The binder covers a mostly helical surface of 5-carboxymethyl-2-hydroxymuconate isomerase from Gammaproteobacteria. The patch takes in one face of a long helix, where acidic side chains mingle with small polar and hydrophobic ones, and the end of a neighboring helix. The binder, a 67-residue miniprotein, meets it with two helices and an N-terminal loop.

Target sequence: MPHVYLEYTAGVGSDVNFKEASQRLHNTLVEVSGLRLDLVKTRLIRYDSYFVGDCVEPQEFIHLNVSTVSGKAGDDEKRHTISSLLLEVLADIFEPVLRQQKVDISVQITEVPASGYVRIRSTFLEP

Starting binder sequence: SFNNIGLIGLNPAEKVAYLRDRIRRLRRAIRLLRASDAPQAPLTQKSIQILREGIGEDQAMIRELEA

In silico complex, binder last:
């Protein structure tokens, strides 16, 4: 853990290199939090169907959720700072979109209890 | 403060470039927080303080590297 979910609405319509974007998000998260880089896993989720507010005007959204075991990303102040720096990365990545469309960007850190999480890594392939 | 794992293996000129980029990112994050939904919230103000301290630390490291 951590597990990272980068969600965006199809109307964002970006030429963003998501492999590069994921690497930047991982590097920033590790730099600020001290979480292990090799454990960070990002999935990219595009929504073709979505509804915002009353839907009178076209509006898109980009949402990042970072799921961590409780305490691994620090206290409230640390988590807010991590969220702020990840928001900066997203704002930089999607800068052309933000200039052209009405887009909300949000970042969330979700803590889960250690009692509900287990992980293994395979060891079957040796060089 | 931020860890320095991204500096490992860099020569002094590369370290300065890394730190200048980090300062730029920290300044942008502060501007985004000031433009957010709740700029005066206690946690927002604490994050701004932490980011400013990080800028100062990075600036001090650059001065040492360029001395």
């Amino acid at each position: 853990m951590p597990h990272v979910y980068l969600e965006y609405t199809a109307g964002v319509g970006s030429d963003v290199n998501f492999k590069e974007a994921s690497q930047r998000l991982h590097n920033t998260l590790v730099e600020v939090s001290g979480l292990r880089l090799d454990l960070v896993k990002t999935r990219l989720i595009r929504y073709d169907s979505y509804f915002v507010g009353d839907c009178v005007e076209p509006q898109e959204f980009i949402h990042l959720n970072v799921s961590t075991v409780s305490g691994k990303a620090g206290d409230d102040e640390k988590r807010h700072t991590i969220s702020s720096l990840l928001l900066e990365v997203l704002a930089d990545i999607f800068e052309p979109v933000l200039r052209q469309q009405k887009v909300d960007i949000s970042v969330q850190i979700t803590e889960v209890p250690a009692s509900g999480y287990v992980r293994i890594r395979s060891t079957f392939l040796e060089p | 403060s931020f860890n320095n794992i991204g500096l490992i293996g860099l020569n002094p000129a590369e370290k300065v470039a890394y730190l200048r980029d980090r300062i730029r990112r920290l300044r942008r994050a502060i501007r985004l927080l000031r433009a957010s939904d709740a700029p005066q919230a206690p946690l927002t103000q604490k994050s701004i303080q932490i980011l400013r301290e990080g800028i100062g630390e990075d600036q001090a490291m650059i001065r040492e590297l360029e001395a």

All structures and outcomes here come from computation, not from experiment. Every substitution is in the binder, and each variant is made from and compared with the template, meaning the best design so far. The starting binder is the first template.

## Variant 1: R24K and S47F

How should the R24K/S47F variant rank against the template in predicted binding? Far below it. In the template, R24 on helix 1 only grazes target E88, while S47 on helix 2 hydrogen-bonds to target H80 and T81. The variant cannot be placed on the target with confidence. Phenylalanine is bulky and has no hydroxyl for those bonds, making it the likelier cause, but the two substitutions are not tested apart.

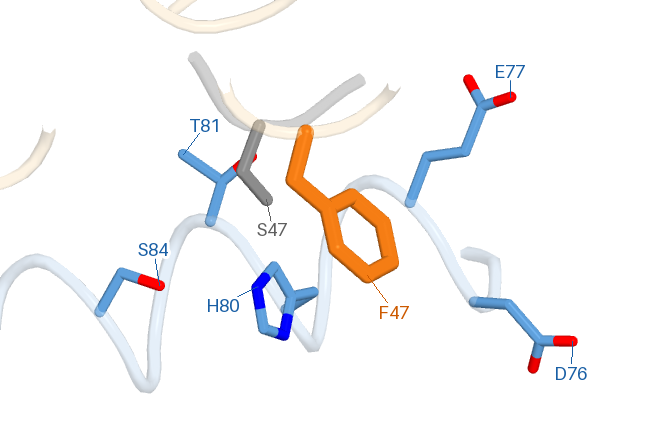
S47F near target D76, E77, H80, T81 and S84, with the old side chain in gray, the new one in orange and target residues in blue. Throughout, dashed lines are the polar contacts of just the one model drawn; a bond that most other predictions lack is treated as absent in the text.

## Variant 2: R28Y

How would you describe the predicted impact of R28Y on binding? Strongly negative. R28, on helix 1, lies against target E88, A91 and D92, forming a salt bridge with D92 and a hydrogen bond to the A91 backbone. Tyrosine touches the same residues but makes neither polar interaction, which suggests that covering this acidic spot is not enough without a charged partner.

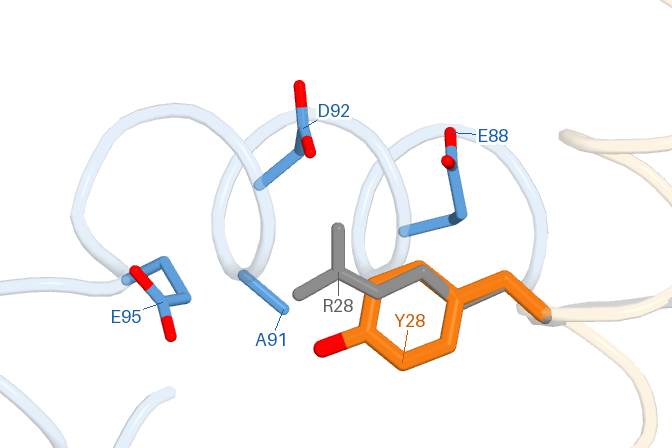
R28Y with target E88, A91, D92 and E95.

## Variant 3: R24Y

Could R24Y weaken the interaction with the target? Yes, it is predicted to. Binder R24 sits at the margin of the interface, just brushing target E88, and tyrosine finds no lasting contact. So small a change in contacts explains little, though removing a positive charge near an acidic surface may matter.

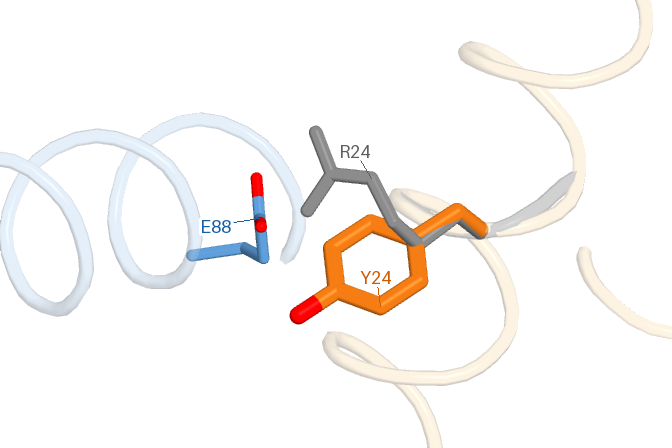
R24Y beside target E88.

## Variant 4: R25D

Where should R25D rank against the template in predicted binding? Well below it. R25, on helix 1, forms a salt bridge with target E31 and rests against target E88. Aspartate pairs instead with the target's own R24 and touches V89, but it brings negative charge close to target E88 and D92. Binder R24 also ends up near target R24, and binder R28 loses its hold on target A91. Repulsion probably outweighs the new salt bridge.

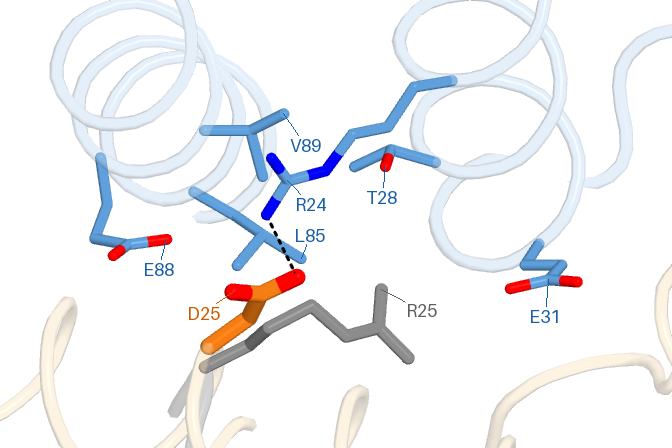
R25D among target R24, T28, E31, L85, E88 and V89.

## Variant 5: G56A

What impact is G56A expected to have on binding? Negligible, most likely. Position 56 is on helix 2, and neither glycine nor alanine there keeps any contact with the target. Alanine generally suits a helix better, but that brings no evident gain, and the template stays as it is.

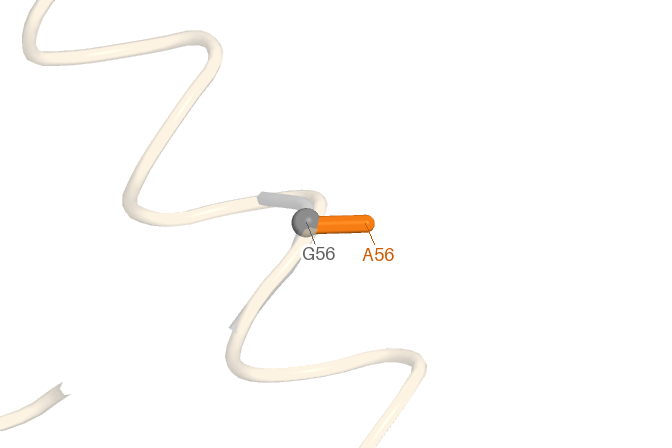
G56A, with no target residue close enough to be drawn.

## Variant 6: L33Y and L43Q

Could L33Y with L43Q weaken the interaction? Yes, a large loss is predicted. In the template, L33 on helix 1 leans on target S84, and L43 on helix 2 lies across target D76, E77 and H80. No reliable complex emerges for the variant. Tyrosine may be too large, or glutamine too polar to replace leucine's packing, and either could account for the result.

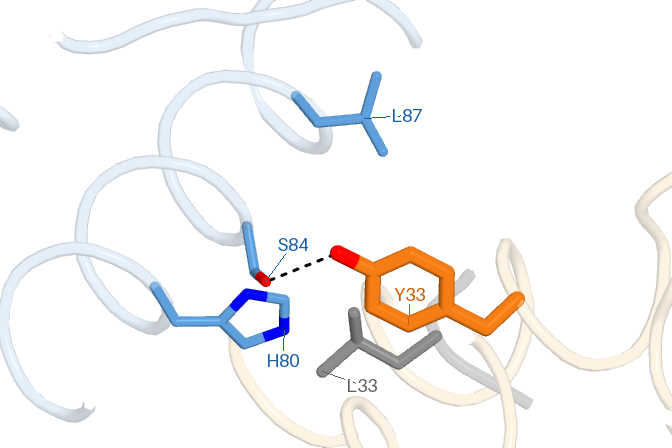
L33Y near target H80, S84 and L87.

## Variant 7: L32K and L43F

How should L32K/L43F rank against the template in modelled binding? Far lower. L32, on helix 1, nestles against target L87, E88 and A91, and L43 covers target D76, E77 and H80. The variant's position on the target is uncertain. Lysine puts a charge on a largely hydrophobic spot and phenylalanine demands more room than leucine, so both are plausible causes.

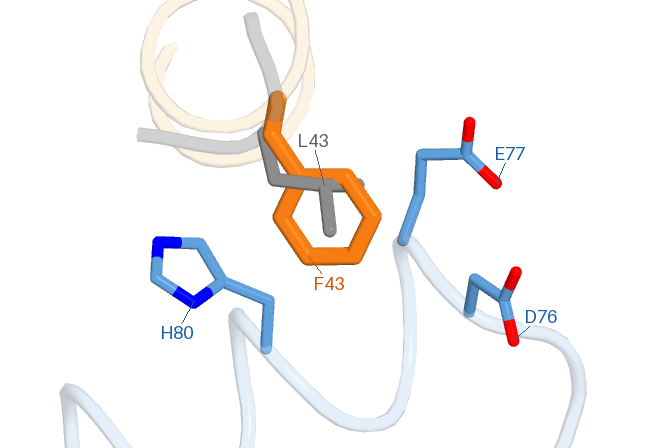
L43F beside target D76, E77 and H80.

## Variant 8: A29V

How would you describe the predicted effect of A29V on binding? Sharply negative. A29, on helix 1, sits against target E88. Valine reaches target S84 and L85 as well, and binder R28 gains a salt bridge with E88, but binder L26 comes off target L85 and binder L32 off target A91. The larger side chain seems to wedge the helices apart at its neighbors' expense.

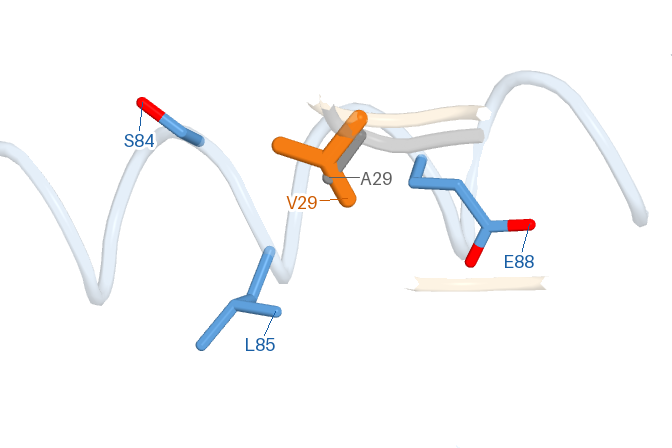
A29V against target S84, L85 and E88.

## Variant 9: L32M and K46L

Could L32M with K46L weaken the interaction? Yes, the prediction is much weaker binding. Methionine keeps leucine's contacts with target L87, E88 and A91, leucine at 46 on helix 2 still touches target E77, and binder R28 even gains a salt bridge with E88. The contacts do not explain the drop. Methionine's flexibility or the loss of lysine's charge beside E77 might contribute.

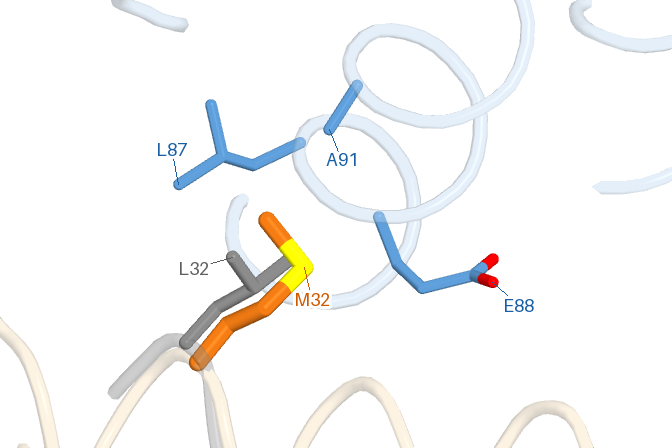
L32M with target L87, E88 and A91.

## Variant 10: R28K and L33D

Where should R28K/L33D stand relative to the template in predicted binding? Far beneath it. The template's R28 bonds to target A91 and D92, and its L33 rests on target S84, whereas the variant has no dependable binding pose. Lysine keeps the charge but lacks arginine's broad hydrogen-bonding group, and aspartate swaps a hydrophobic contact for a negative charge near an acidic helix. Their separate effects are unknown.

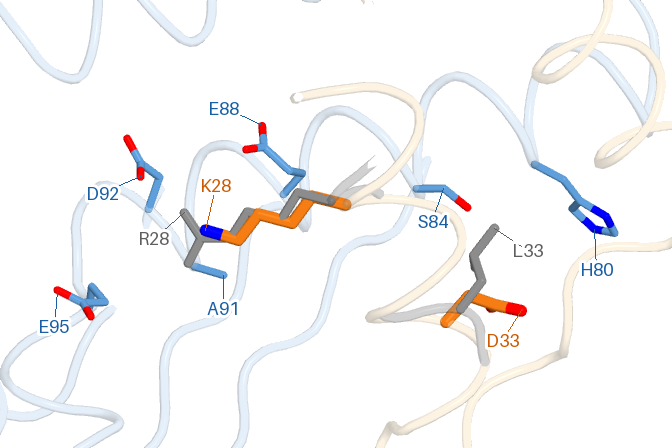
R28K and L33D with target H80, S84, E88, A91, D92 and E95.

## Variant 11: K46E and L51N

What is the expected impact of K46E with L51N on binding? Heavily negative. Both positions are on helix 2, where K46 lies alongside target E77 and L51 meets target L85. The variant does not settle into a trustworthy complex. Glutamate could repel E77, and asparagine would be a poor partner for a leucine, so either or both may be responsible.

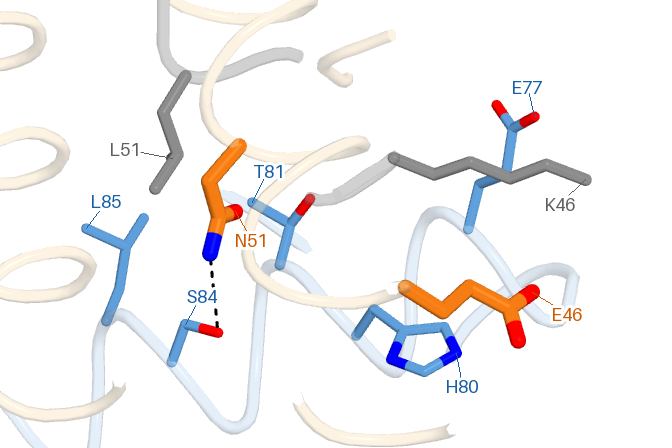
L51N and K46E near target E77, H80, T81, S84 and L85.

## Variant 12: F2R and S47D

Could F2R with S47D weaken the interaction? Yes, and by a wide margin in the prediction. F2, in the N-terminal loop, makes a hydrophobic contact with target L85, and S47 hydrogen-bonds to target H80 and T81. With both replaced, the binder cannot be positioned confidently. Each substitution puts a charge into a close, neutral contact, which may be costly at either site.

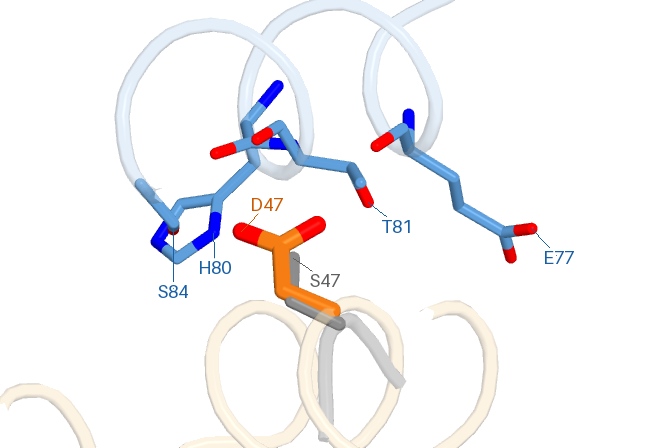
S47D near target E77, H80, T81 and S84, with the variant laid onto the earlier design's pose.

## Variant 13: A29E

How should A29E rank against the template in predicted binding? Far behind it. Alanine fits closely against target E88, but with glutamate no convincing complex forms in the model. As with valine, added bulk is the likely problem, and here a negative charge facing E88 may compound it.

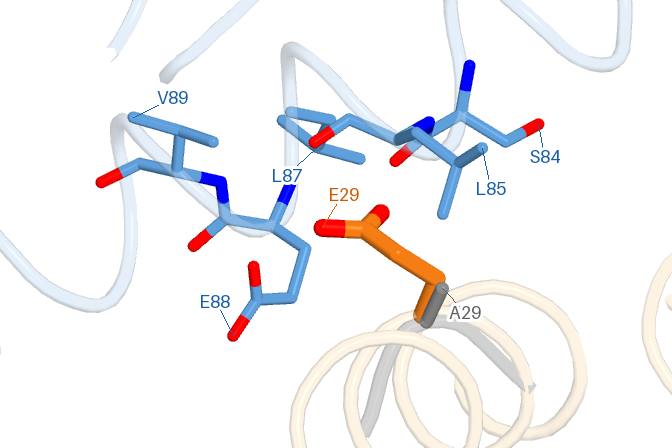
A29E near target S84, L85, L87, E88 and V89, with the variant laid onto the earlier design's pose.

## Variant 14: R25Q and L26K

How would you describe the modelled impact of R25Q with L26K on binding? Strongly negative. Glutamine gives up R25's salt bridge with target E31, instead touching target V89 and hydrogen-bonding to its backbone. Next door on helix 1, lysine only skims target L85, which L26 had pressed against. Binder R28 loses packing with target A91 and D92, and binder R24 nears target R24. The resemblance to R25D hints that losing arginine 25 shifts the helix, though L26K may share the responsibility.

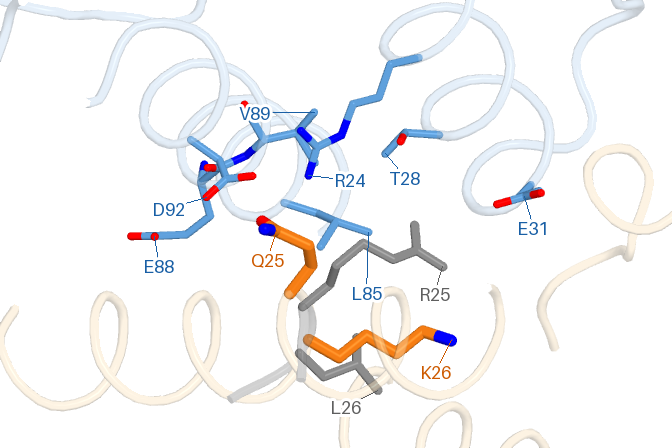
R25Q and L26K among target R24, T28, E31, L85, E88, V89 and D92.

## Variant 15: N3W and L33I

Could N3W with L33I weaken the interaction? Unlikely; the pair is predicted to strengthen it. In the N-terminal loop, N3 hydrogen-bonds to the backbone of target V30 and E31, and tryptophan trades those bonds for a hydrophobic contact with target V32. Isoleucine at 33 keeps leucine's contact with target S84. The gain could come from the new packing or from a subtly better fit at 33. This variant becomes the template.

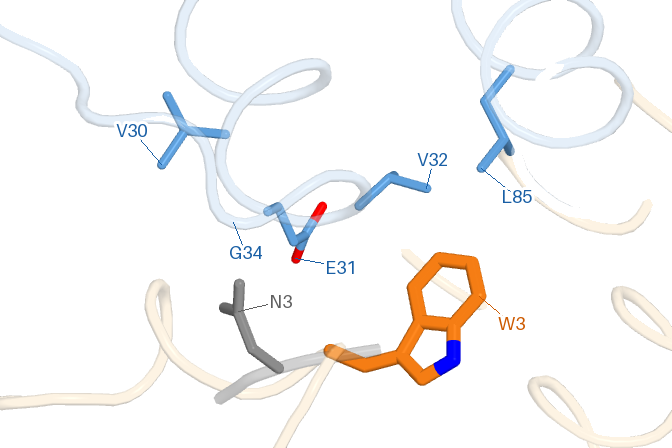
N3W near target V30, E31, V32, G34 and L85.

## Variant 16: A29L

Where should A29L rank against the new template in predicted binding? Far below it. Alanine's snug contact with target E88 gives way to a model with no reliable placement. Valine, glutamate and leucine differ in shape and charge but are all larger than alanine, which points to a lack of room at this position.

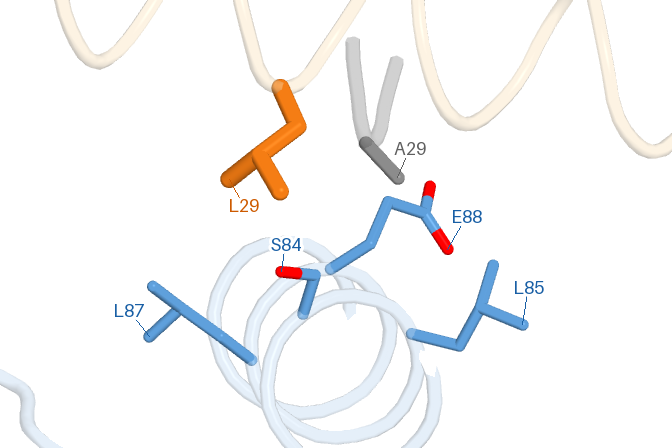
A29L near target S84, L85, L87 and E88.

## Variant 17: S1F

What impact is S1F predicted to have on binding? Negligible, most likely. The N-terminal serine makes no lasting contact, whereas phenylalanine settles against target V32, T81 and L85. Binder W3 also gains contact with target S33, binder Y18 with target E31, and binder I50 with target T81. Why these additions bring no clear benefit is not apparent from the contacts. The template keeps S1.

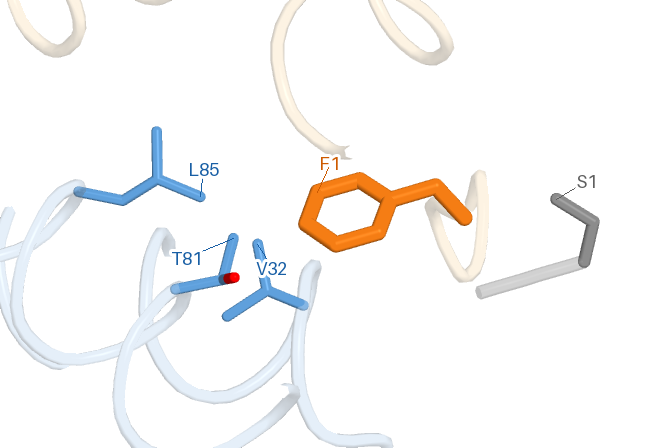
S1F with target V32, T81 and L85, with the old binder laid onto the new pose.

## Variant 18: S1F and W3N

Could S1F with W3N weaken the interaction? Unlikely; the combination is expected to strengthen it. Where serine had no steady partner, F1 now lies against target V32, K78, T81 and L85. The restored N3 gives up tryptophan's contact with V32 and hydrogen-bonds to the backbone of target V30, E31 and S33.

This variant differs from the previous one only at position 3, so asparagine appears the better choice when F1 is present. Its hydrogen bonds may hold the loop where the ring fits well, while F1 takes over the contact with V32. The variant becomes the template, carrying F1, N3 and I33.

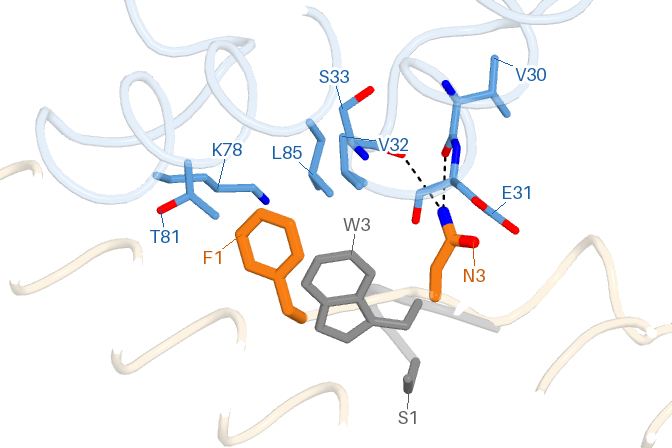
W3N and S1F with target V30, E31, V32, S33, K78, T81 and L85.

## Variant 19: L26Y

How should L26Y rank against the template in predicted binding? Above it. In this template L26 hardly reaches target L85, and the longer tyrosine makes firm contact. Binder F1 also gains target I82, although binder N3 loses its bond to target S33 and binder I50 leaves target T81. The ring probably completes the hydrophobic cover around L85, a job for which the lysine tried earlier is poorly suited. L26Y is kept.

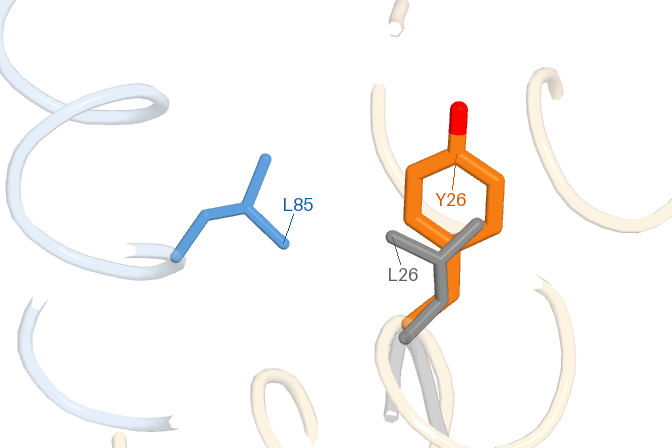
L26Y beside target L85.

## What the predictions favor

The best design overall carries S1F, L26Y and L33I. It is predicted to bind far better than the starting binder, and its interface is modelled with confidence.

Final binder sequence: FFNNIGLIGLNPAEKVAYLRDRIRRYRRAIRLIRASDAPQAPLTQKSIQILREGIGEDQAMIRELEA

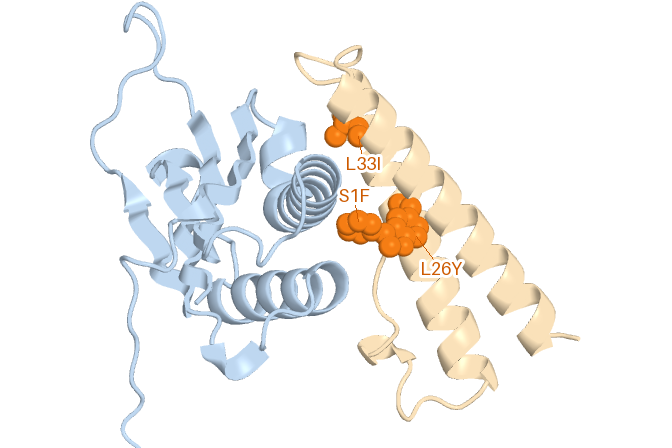
The whole final complex, with the target in pale blue, the binder in pale orange and the side chains that differ from the start as orange spheres.

The predictions favor hydrophobic cover around target L85 and V32. Binder F1, F2, Y26 and L51 all meet L85, and the two phenylalanines also reach V32. The aromatic ring at position 1 does best alongside N3, which hydrogen-bonds to the backbone of target V30 and E31.

The target's acidic residues are best met by arginine. In the final model, binder R25 forms a salt bridge with target E88 and a hydrogen bond with target T28, binder R28 pairs with target E88 and D92, and binder Y18 hydrogen-bonds to target E31. Even the peripheral binder R24 is preferred to tyrosine.

Along the long target helix, close fit appears to matter most. The predictions favor alanine at binder position 29 against E88, with aliphatic side chains at 32 against L87 and A91, at 33 against S84, and at 43 against H80. They also favor keeping K46 beside target E77 and the small S47 hydroxyl at target H80 and T81. Apart from position 29, these preferences rest on paired substitutions and are less certain.

The changes to avoid are added bulk at position 29, loss of the arginines at 25 and 28, negative charge facing the target's acidic residues and, more tentatively, charged or polar replacements for the binder's hydrophobic contacts.